Lessons from mutating a minibinder against a DUF4440 protein

The target, a DUF4440 domain-containing protein from an unclassified Gemmatimonadota bacterium, or possibly one domain of it: MRSSPALIPITMLAAALACRPAPPAGLSDADRTALRAATDSFVQRVRRADWPAAAKLFGQTAVFMPTQQRAVTGQANIEAWMKAFPPISAFDVKVVSVDGGGDIAYMAGIYIMTITPPGGKPIVDTGKYLTVSRRQPDGSWPIVADIFNSDLAPPKH

The starting binder, 65 residues long: SGFDPADLDGLSREERWQKLPEAAQELLRLMDEAAADPDNAEEHEEKIQQQMVIASYILNSYEAS

Structure prediction before any mutation:
Amino acid sequence: MRSSPALIPITMLAAALACRPAPPAGLSDADRTALRAATDSFVQRVRRADWPAAAKLFGQTAVFMPTQQRAVTGQANIEAWMKAFPPISAFDVKVVSVDGGGDIAYMAGIYIMTITPPGGKPIVDTGKYLTVSRRQPDGSWPIVADIFNSDLAPPKH
Amino acid sequence: SGFDPADLDGLSREERWQKLPEAAQELLRLMDEAAADPDNAEEHEEKIQQQMVIASYILNSYEAS
């Protein structure tokens, strides 16, 4: 006695899908240029230890999960986290993949930084990162989510 | 519905890496739900935290050596 429920819901679902633009096949050249510029800005701001400026590349409600820590929510909390991080004497990234469509971008890559833990000697920390960015009407690409995972063993207390 | 790390078992490295955009899309969906439902912020924050862990797990499966 069951009707074909797929017939009825498909009609309503098709109307909803017709009201939304199809996802673009990929990121435009302009999008890729803007994402590269944002990445370069982040690297330069970190190299200058300009934490207010680095944090402004994140959205107001962005989430950021540092290696082996719980996520930090909000631009102000992310700035505070950066200010408490050990001094960074060298920093670079290598973007391995850029993917996305519409107003969403996912960038994954490798980072390398030289940090000086409190009371310690400089160490080289390398690892992997994921950055998720959402394009705004003004063409900017604020970071909405960021993760980095160190390849180093967890630090001891 | 929660992510089970065992869902990565049997996938090649390339197939695991291809899960990263999907994990990021789910994260964005959860963040949009949280923004639309501020009265339940703690529940949404926990879902977002769990999805961040999933994305981190997938990211860590990228070649580390």
């Amino acid at each position: 006695m069951r009707s074909s429920p797929a017939l009825i819901p498909i009609t309503m679902l098709a109307a909803a899908l017709a009201c939304r633009p199809a996802p673009p096949a990929g990121l435009s050249d302009a999008d890729r240029t803007a994402l590269r510029a944002a990445t370069d800005s982040f690297v330069q701001r970190v190299r200058r230890a300009d934490w207010p400026a680095a944090a402004k590349l994140f959205g107001q409600t962005a989430v950021f999960m540092p290696t082996q820590q719980r996520a930090v929510t909000g631009q102000a909390n992310i700035e505070a986290w950066m200010k408490a991080f050990p001094p960074i004497s060298a920093f670079d990234v290598k973007v391995v993949s850029v993917d996305g469509g519409g107003d969403i971008a996912y960038m994954a890559g490798i980072y390398i930084m030289t940090i000086t833990p409190p009371g310690g000697k400089p160490i080289v920390d390398t690892g992997k990162y994921l950055t998720v960015s959402r394009r705004q009407p003004d063409g900017s690409w604020p970071i909405v989510a960021d993760i980095f995972n160190s390849d180093l063993a967890p630090p001891k207390h | 519905s929660g992510f089970d790390p065992a869902d990565l078992d049997g996938l090649s490295r390339e197939e695991r890496w291809q899960k990263l955009p999907e994990a990021a899309q789910e994260l964005l969906r959860l963040m949009d739900e949280a923004a639309a439902d501020p009265d339940n912020a703690e529940e949404h924050e926990e879902k977002i935290q769990q999805q961040m862990v999933i994305a981190s797990y997938i990211l860590n499966s990228y070649e580390a050596s």

The site was a face of the target's strands, where hydrophobic residues such as Val63, Met65, Ile104, Tyr106, Leu130, Val132 and Ile147 lay alongside the polar Arg70, Lys128, Arg134 and Asn149. The binder covered it with two helices and a tail loop. All structures and binding outcomes here were computed predictions, with nothing measured experimentally. Each candidate was made from, and compared with, the parent, meaning the best design so far.

The first candidate combined W17N, I48R and L59D. The binder's Trp17, in helix 1, had rested on target Ala108. In helix 2, Ile48 had touched target Val63, and Leu59 had lain against Lys128, Tyr129, Leu130 and Ile147. The candidate was predicted to bind far more weakly and had no reliable pose. Three hydrophobic side chains had become polar or charged, probably making them costly to bury.

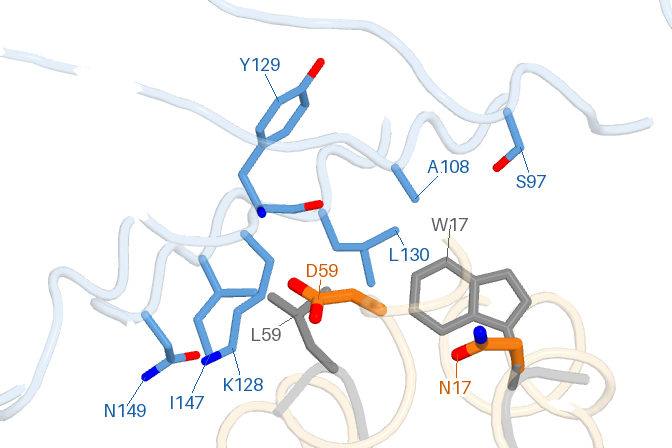
L59D and W17N near target Ala108, Lys128 and Leu130, with old side chains gray, new ones orange and target residues blue. Each close-up shows one of several predicted models, with close polar atoms joined by dashes; the text follows the consensus of the predictions, so the two can differ.

Next came Q49S, M52N and Y62F. Binder Gln49 had packed against target Arg70 and hydrogen-bonded to the Ala71 backbone. Met52 had nestled among target Val63, Phe64, Met65, Ala71 and Ile147, while Tyr62, in the tail, had touched Val96 and Lys128. The set was predicted to be strongly deleterious, and the binder could not be placed with confidence. A short, polar asparagine seemed ill suited to methionine's hydrophobic surroundings, although any of the three could have contributed.

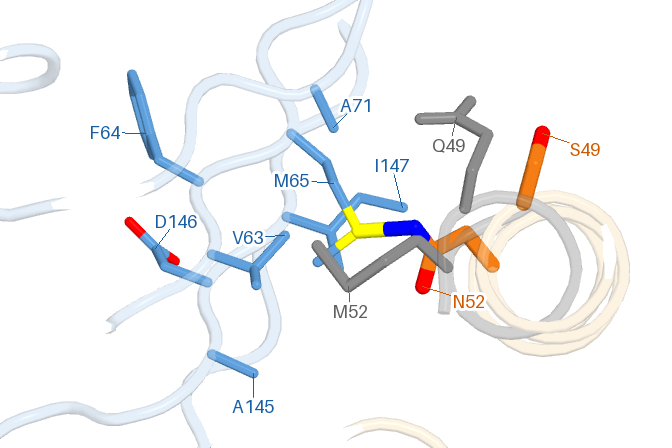
M52N and Q49S near target Val63, Met65, Ala71 and Ile147.

L59Y alone put a tyrosine where the binder's leucine had met target residues 128 to 130 and Ile147. It was expected to hurt greatly, and no dependable pose emerged. Tyrosine is also largely hydrophobic, so its rigid bulk or its hydroxyl was the likely problem.

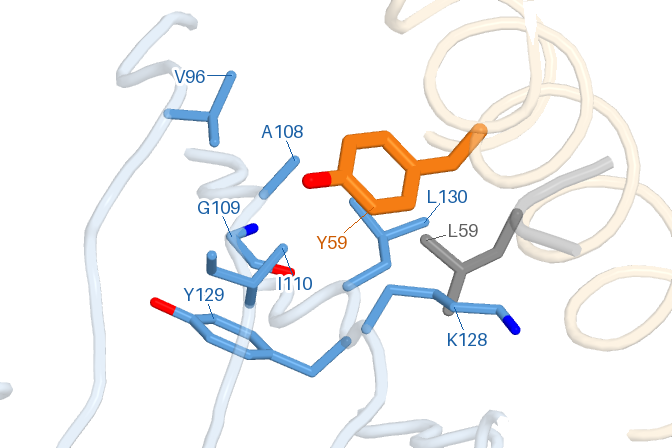
L59Y near target Lys128, Tyr129 and Leu130.

A64L enlarged a tail residue of the binder that had only grazed target Lys128. It was predicted to be neutral and was not kept. The leucine reached target Val96 and Ile110, but a mobile tail may gain little from extra packing.

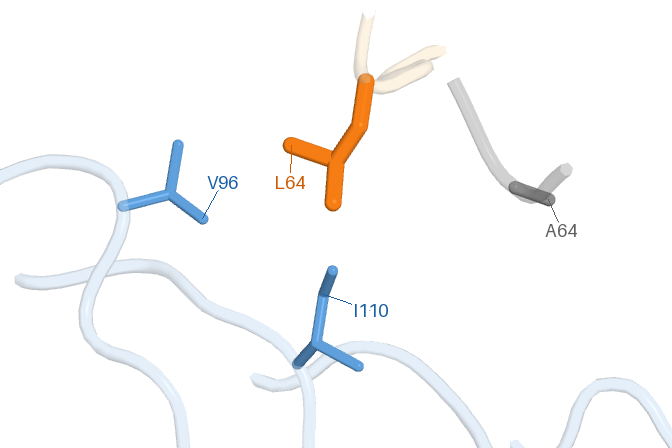
A64L near target Val96 and Ile110, with the old binder overlaid on the new pose.

A64L then returned with R13P and R16L, which replaced two helix 1 arginines that had no lasting contact with the target. This candidate was predicted to bind more tightly and became the parent. Leu64 touched target Ile110, while Pro13 and Leu16 stayed off the interface, so the contacts did not explain the gain. Since A64L alone had changed little, one or both helix mutations probably mattered, perhaps by steadying the binder's fold.

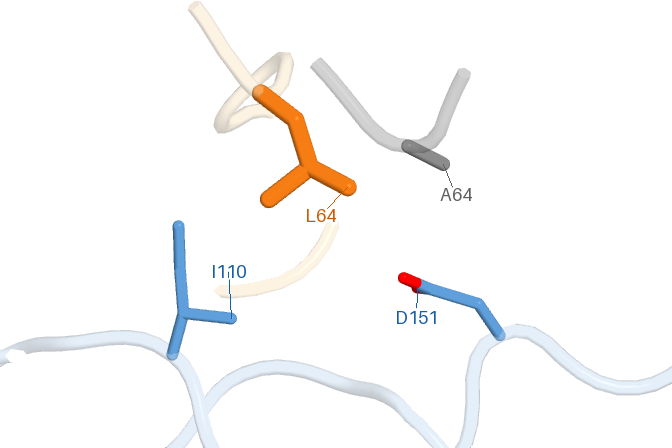
A64L near target Ile110 and Asp151, with the old binder overlaid on the new pose.

D32R reversed the charge of a helix 1 residue that had formed a salt bridge with target Arg134. The mutant was predicted to bind much more weakly. Arg32 instead met target Pro24, Ile104 and the Gly101 backbone, and the binder shifted, losing the contacts of its Trp17, Leu20 and Pro21. Trading attraction for repulsion near Arg134 plausibly displaced the helix.

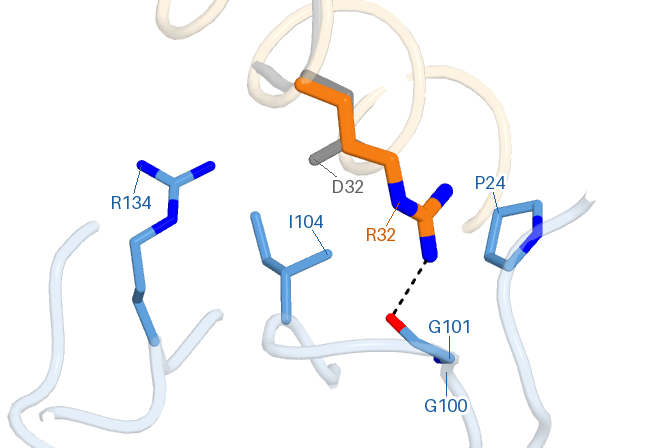
D32R near target Gly101, Ile104 and Arg134, with the old binder overlaid on the new pose.

Q25M, L59F and Y62R changed the binder's hydrogen-bond partner for target Tyr106, the leucine beside Leu130, and the tyrosine over Val96 and Lys128. Together they were expected to hurt badly. Met25 moved to target Ile104, Phe59 lost Ile147, and Arg62 scarcely reached Lys128. Binder Glu46 also lost its salt bridge to target Arg70, and Gln49 and Ser56 each lost a hydrogen bond. A ring at position 59 may have unseated helix 2, though it was not tested alone here.

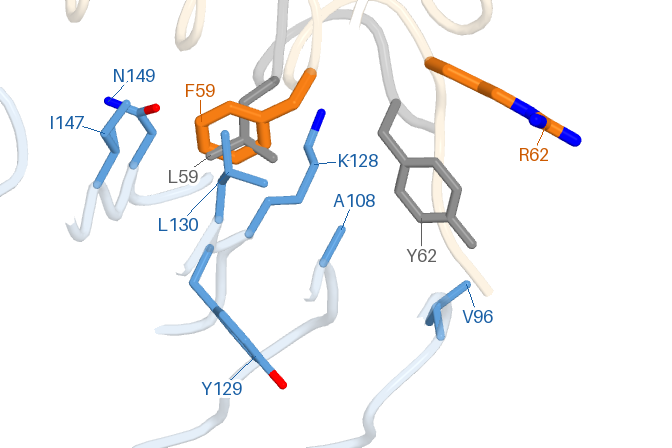
L59F and Y62R near target Val96, Lys128, Leu130 and Ile147.

E46D, S56N and L59E all lay in helix 2. Glu46 had paired with target Arg70, Ser56 had hydrogen-bonded to Asn149, and Leu59 had packed by Leu130. The prediction was for far weaker binding. Asp46, apparently too short, lost the salt bridge. Asn56 still bonded to Asn149, and Glu59 bonded to both Asn149 and the Tyr129 backbone, but these bonds may not have repaid the cost of burying a charge.

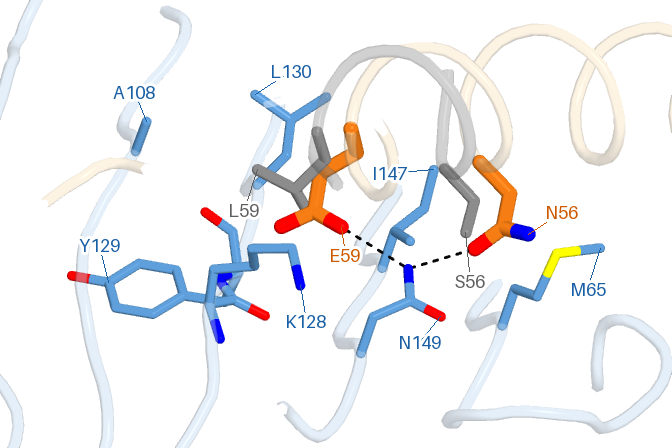
L59E and S56N near target Met65, Tyr129, Ile147 and Asn149.

Another candidate joined Q25F, L59F and L64K, at binder positions that had contacted target Tyr106, the patch around Leu130, and Ile110, respectively. It was predicted to be highly deleterious and gave no trustworthy pose. The result was consistent with a poor fit for rings at position 59, but the lost hydrogen bond or the new lysine could also have counted.

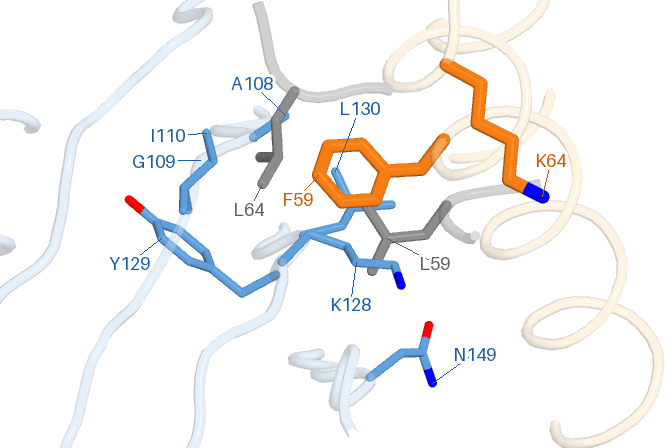
L59F and L64K near target Ile110, Lys128 and Leu130.

Q25H, I48L and N60P altered binder residues that had bonded to target Tyr106, packed against Val63 and bonded to Asn149, in that order. Much weaker binding was predicted. His25 had no stable partner, Leu48 only brushed Val63, and Pro60 only brushed Lys128. Proline lacks a backbone NH and may have distorted the end of helix 2, where Ser56 also lost a hydrogen bond to target Asn149.

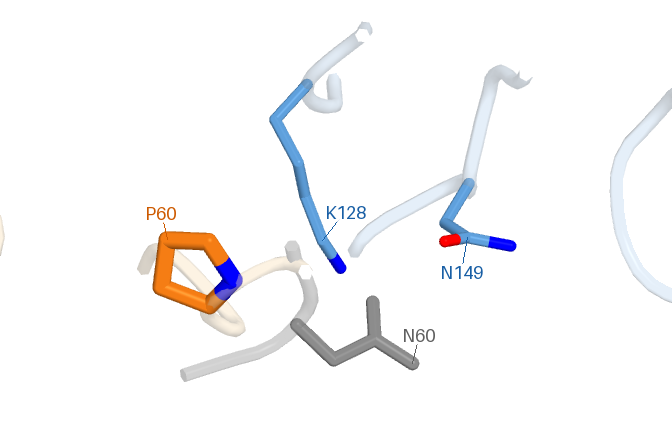
N60P near target Lys128 and Asn149.

A24I enlarged a helix 1 alanine that had sat against target Tyr106. It was predicted to be beneficial and was carried into the new parent. Ile24 kept that contact and also reached target Val132, suggesting that it filled spare hydrophobic space. Elsewhere, binder Asn60 gained a backbone hydrogen bond with target Lys128, and Leu28 lost touch with Val144.

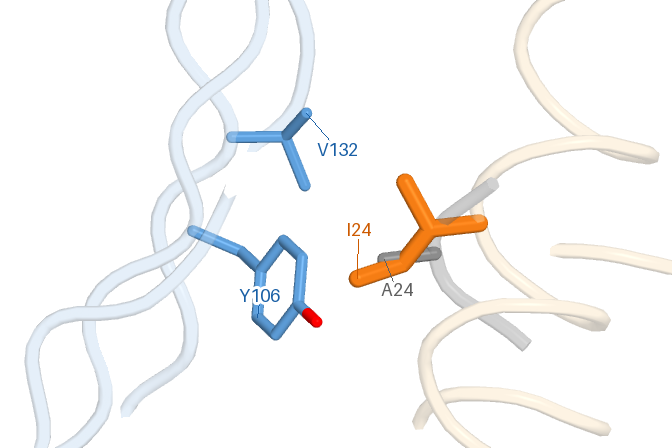
A24I near target Tyr106 and Val132.

N60L replaced that asparagine, which also lay against target Asn149. The mutation was expected to hurt. Leu60 preserved both contacts, but binder Ser56 lost its backbone hydrogen bond to Asn149. A polar side chain may better support this network, although the contacts offered only a partial explanation.

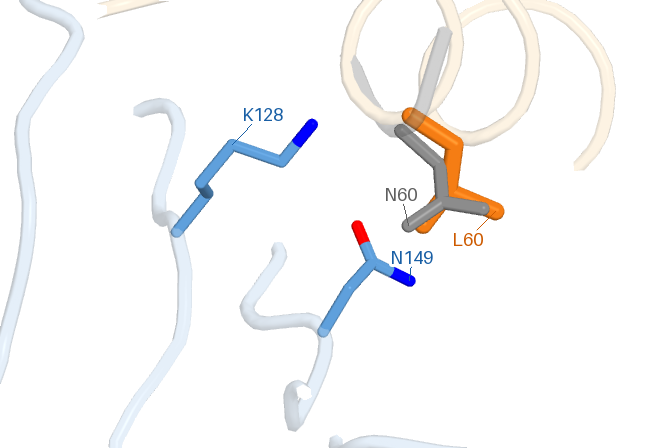
N60L near target Lys128 and Asn149.

K47A trimmed a helix 2 lysine with no persistent target contact. Predicted binding was essentially unchanged, and the parent stayed. Ala47 made no lasting contact either, as suited a position outside the interface.

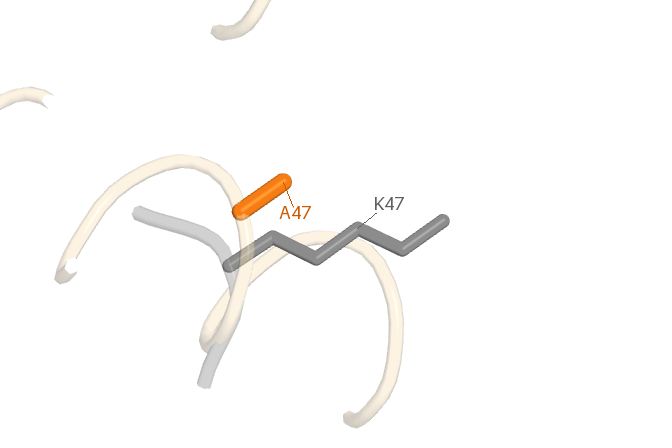
K47A, with no target residue close enough to be drawn.

P21I replaced a helix 1 proline that had leaned on target Tyr106. It was predicted to be neutral and was set aside. Ile21 held the same contact. Binder Trp17 gained contacts with target Ser97 and Asp99, while Met31 lost Val144 and Ile48 lost Val63, so gains and losses may have cancelled.

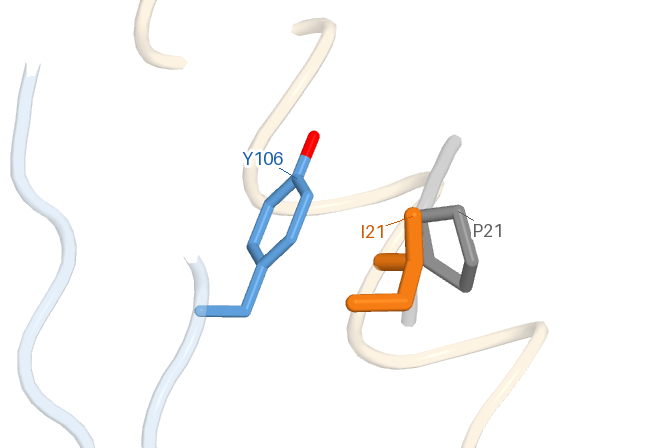
P21I beside target Tyr106.

L20N, L27M and A55K came together. Binder Leu20 had packed against target Leu130, Leu27 had skimmed Ala145, and Ala55 had lightly touched Leu130 and Ile147. This candidate was predicted to bind far more weakly. Asn20 left Leu130 for Tyr106, Met27 met Val132 and Ala145, and Lys55 pressed on Leu130, while binder Ser56 lost Ile147. Polar and charged groups around the hydrophobic Leu130 were a likely cause.

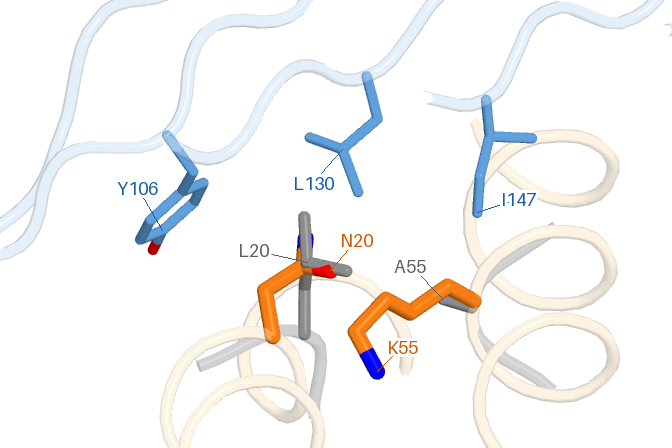
L20N and A55K near target Tyr106, Leu130 and Ile147.

Y62M changed a tail residue that, in this parent, formed a backbone hydrogen bond with target Lys128. It was expected neither to help nor to hurt, and was not adopted. Met62 kept the bond, which apparently did not need the aromatic ring.

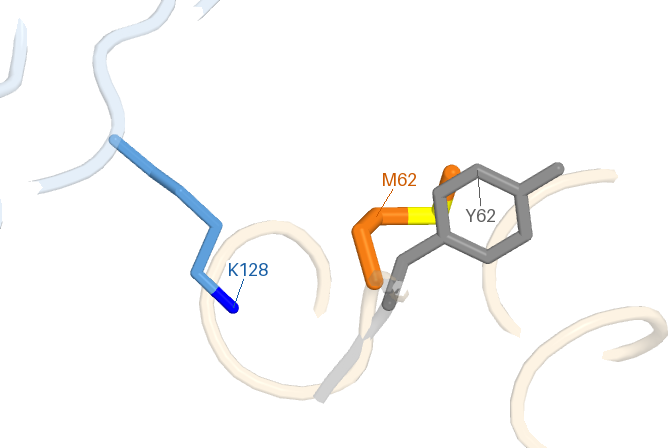
Y62M beside target Lys128.

In the candidate with M31I, D32A and L64I, the old binder residues had been a methionine on target Val63 and Val144, the aspartate paired with Arg134, and a leucine among Val96, Ala108, Gly109 and Lys128. The combination was predicted to be strongly deleterious. Ile31 made only glancing contacts, Ala32 had no steady partner, and Ile64 lay on Val96 and Ile110. Binder Trp17, Leu20 and Pro21 lost their contacts, as with D32R, suggesting that the salt bridge helped hold helix 1 in place.

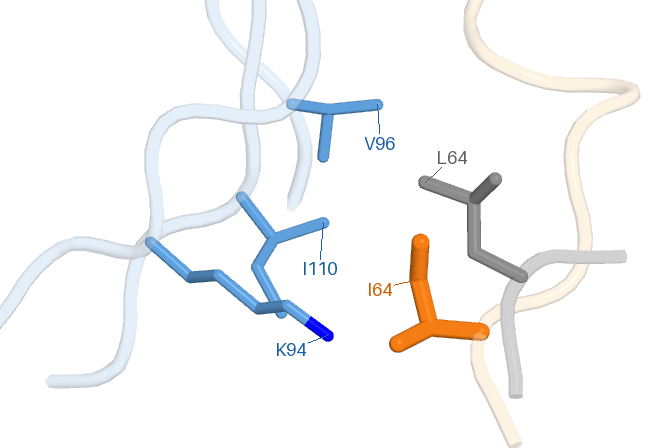
L64I near target Lys94, Val96 and Ile110, with the old binder overlaid on the new pose.

L28K, L59M and Y62I replaced the binder's leucine on target Ile104 and Val132, its leucine on residues 128 to 130, and its tyrosine bonded to Lys128. Weaker binding was predicted. Lys28 formed a salt bridge with target Asp103, but left Val132 and approached the like-charged Arg134, probably a poor exchange. Met59 kept the old contacts and added Ala108, whereas Ile62 lost the backbone bond.

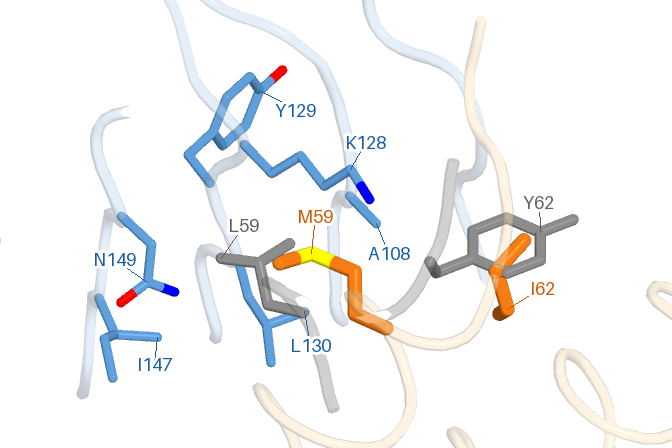
L59M and Y62I near target Ala108, Lys128 and Leu130.

M52W, L59V and L64P changed binder residues that had packed against target Val63, Phe64, Met65 and Ile147, against residues 128 to 130, and around Val96, respectively. They were expected to hurt severely, and no credible pose was found. Tryptophan may have been too large and valine too short, but their effects could not be separated from that of the proline.

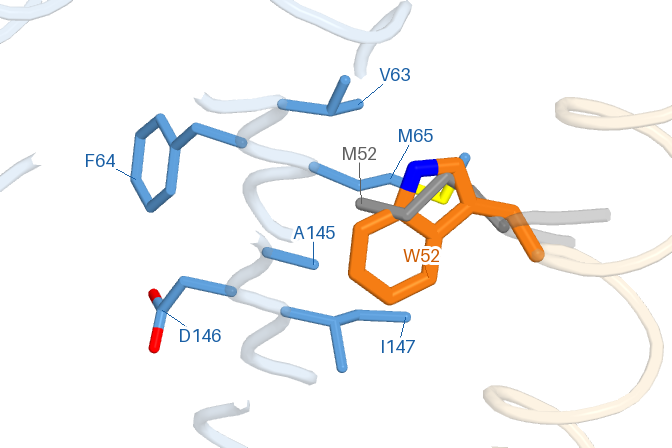
M52W near target Val63, Phe64, Met65 and Ile147.

The best design overall carried R13P, R16L, A24I and A64L. It had a confidently modelled interface and was predicted to bind far more tightly than the starting binder.

Its sequence: SGFDPADLDGLSPEELWQKLPEAIQELLRLMDEAAADPDNAEEHEEKIQQQMVIASYILNSYELS

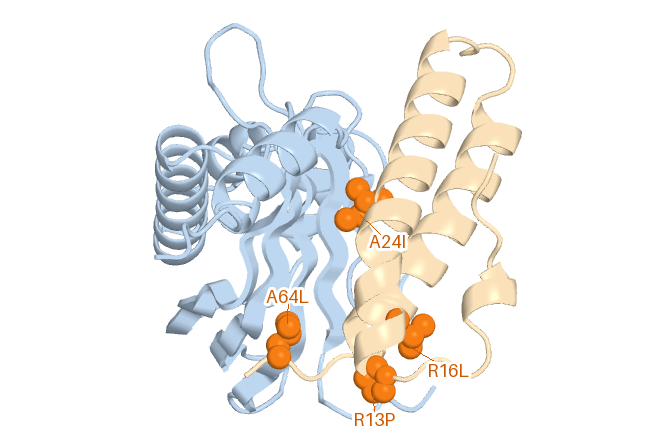
The final complex, with the target pale blue, the binder pale orange and side chains that differ from the start as orange spheres.

For this target, the predictions favored a hydrophobic center with closely fitted side chains. The clearest cases were binder Ile24, spanning target Tyr106 and Val132, and Leu59, against target residues 128 to 130. Every candidate that replaced Leu59 was predicted to bind more weakly, though only tyrosine was tried alone. Grouped mutations also suggested keeping the binder's Leu20, Leu28, Met31, Ile48 and Met52 on the hydrophobic face.

Around that center, the predictions favored an acid at binder position 32 for target Arg134, and asparagine at 60 beside target Asn149. Less directly, they supported Glu46 for target Arg70, Gln49 for the Ala71 backbone and Ser56 for Asn149. Binder positions 21, 47, 62 and 64 each tolerated a substitution. The changes to avoid were polar or charged groups in the hydrophobic center, a ring at position 59, and a positive charge facing target Arg134.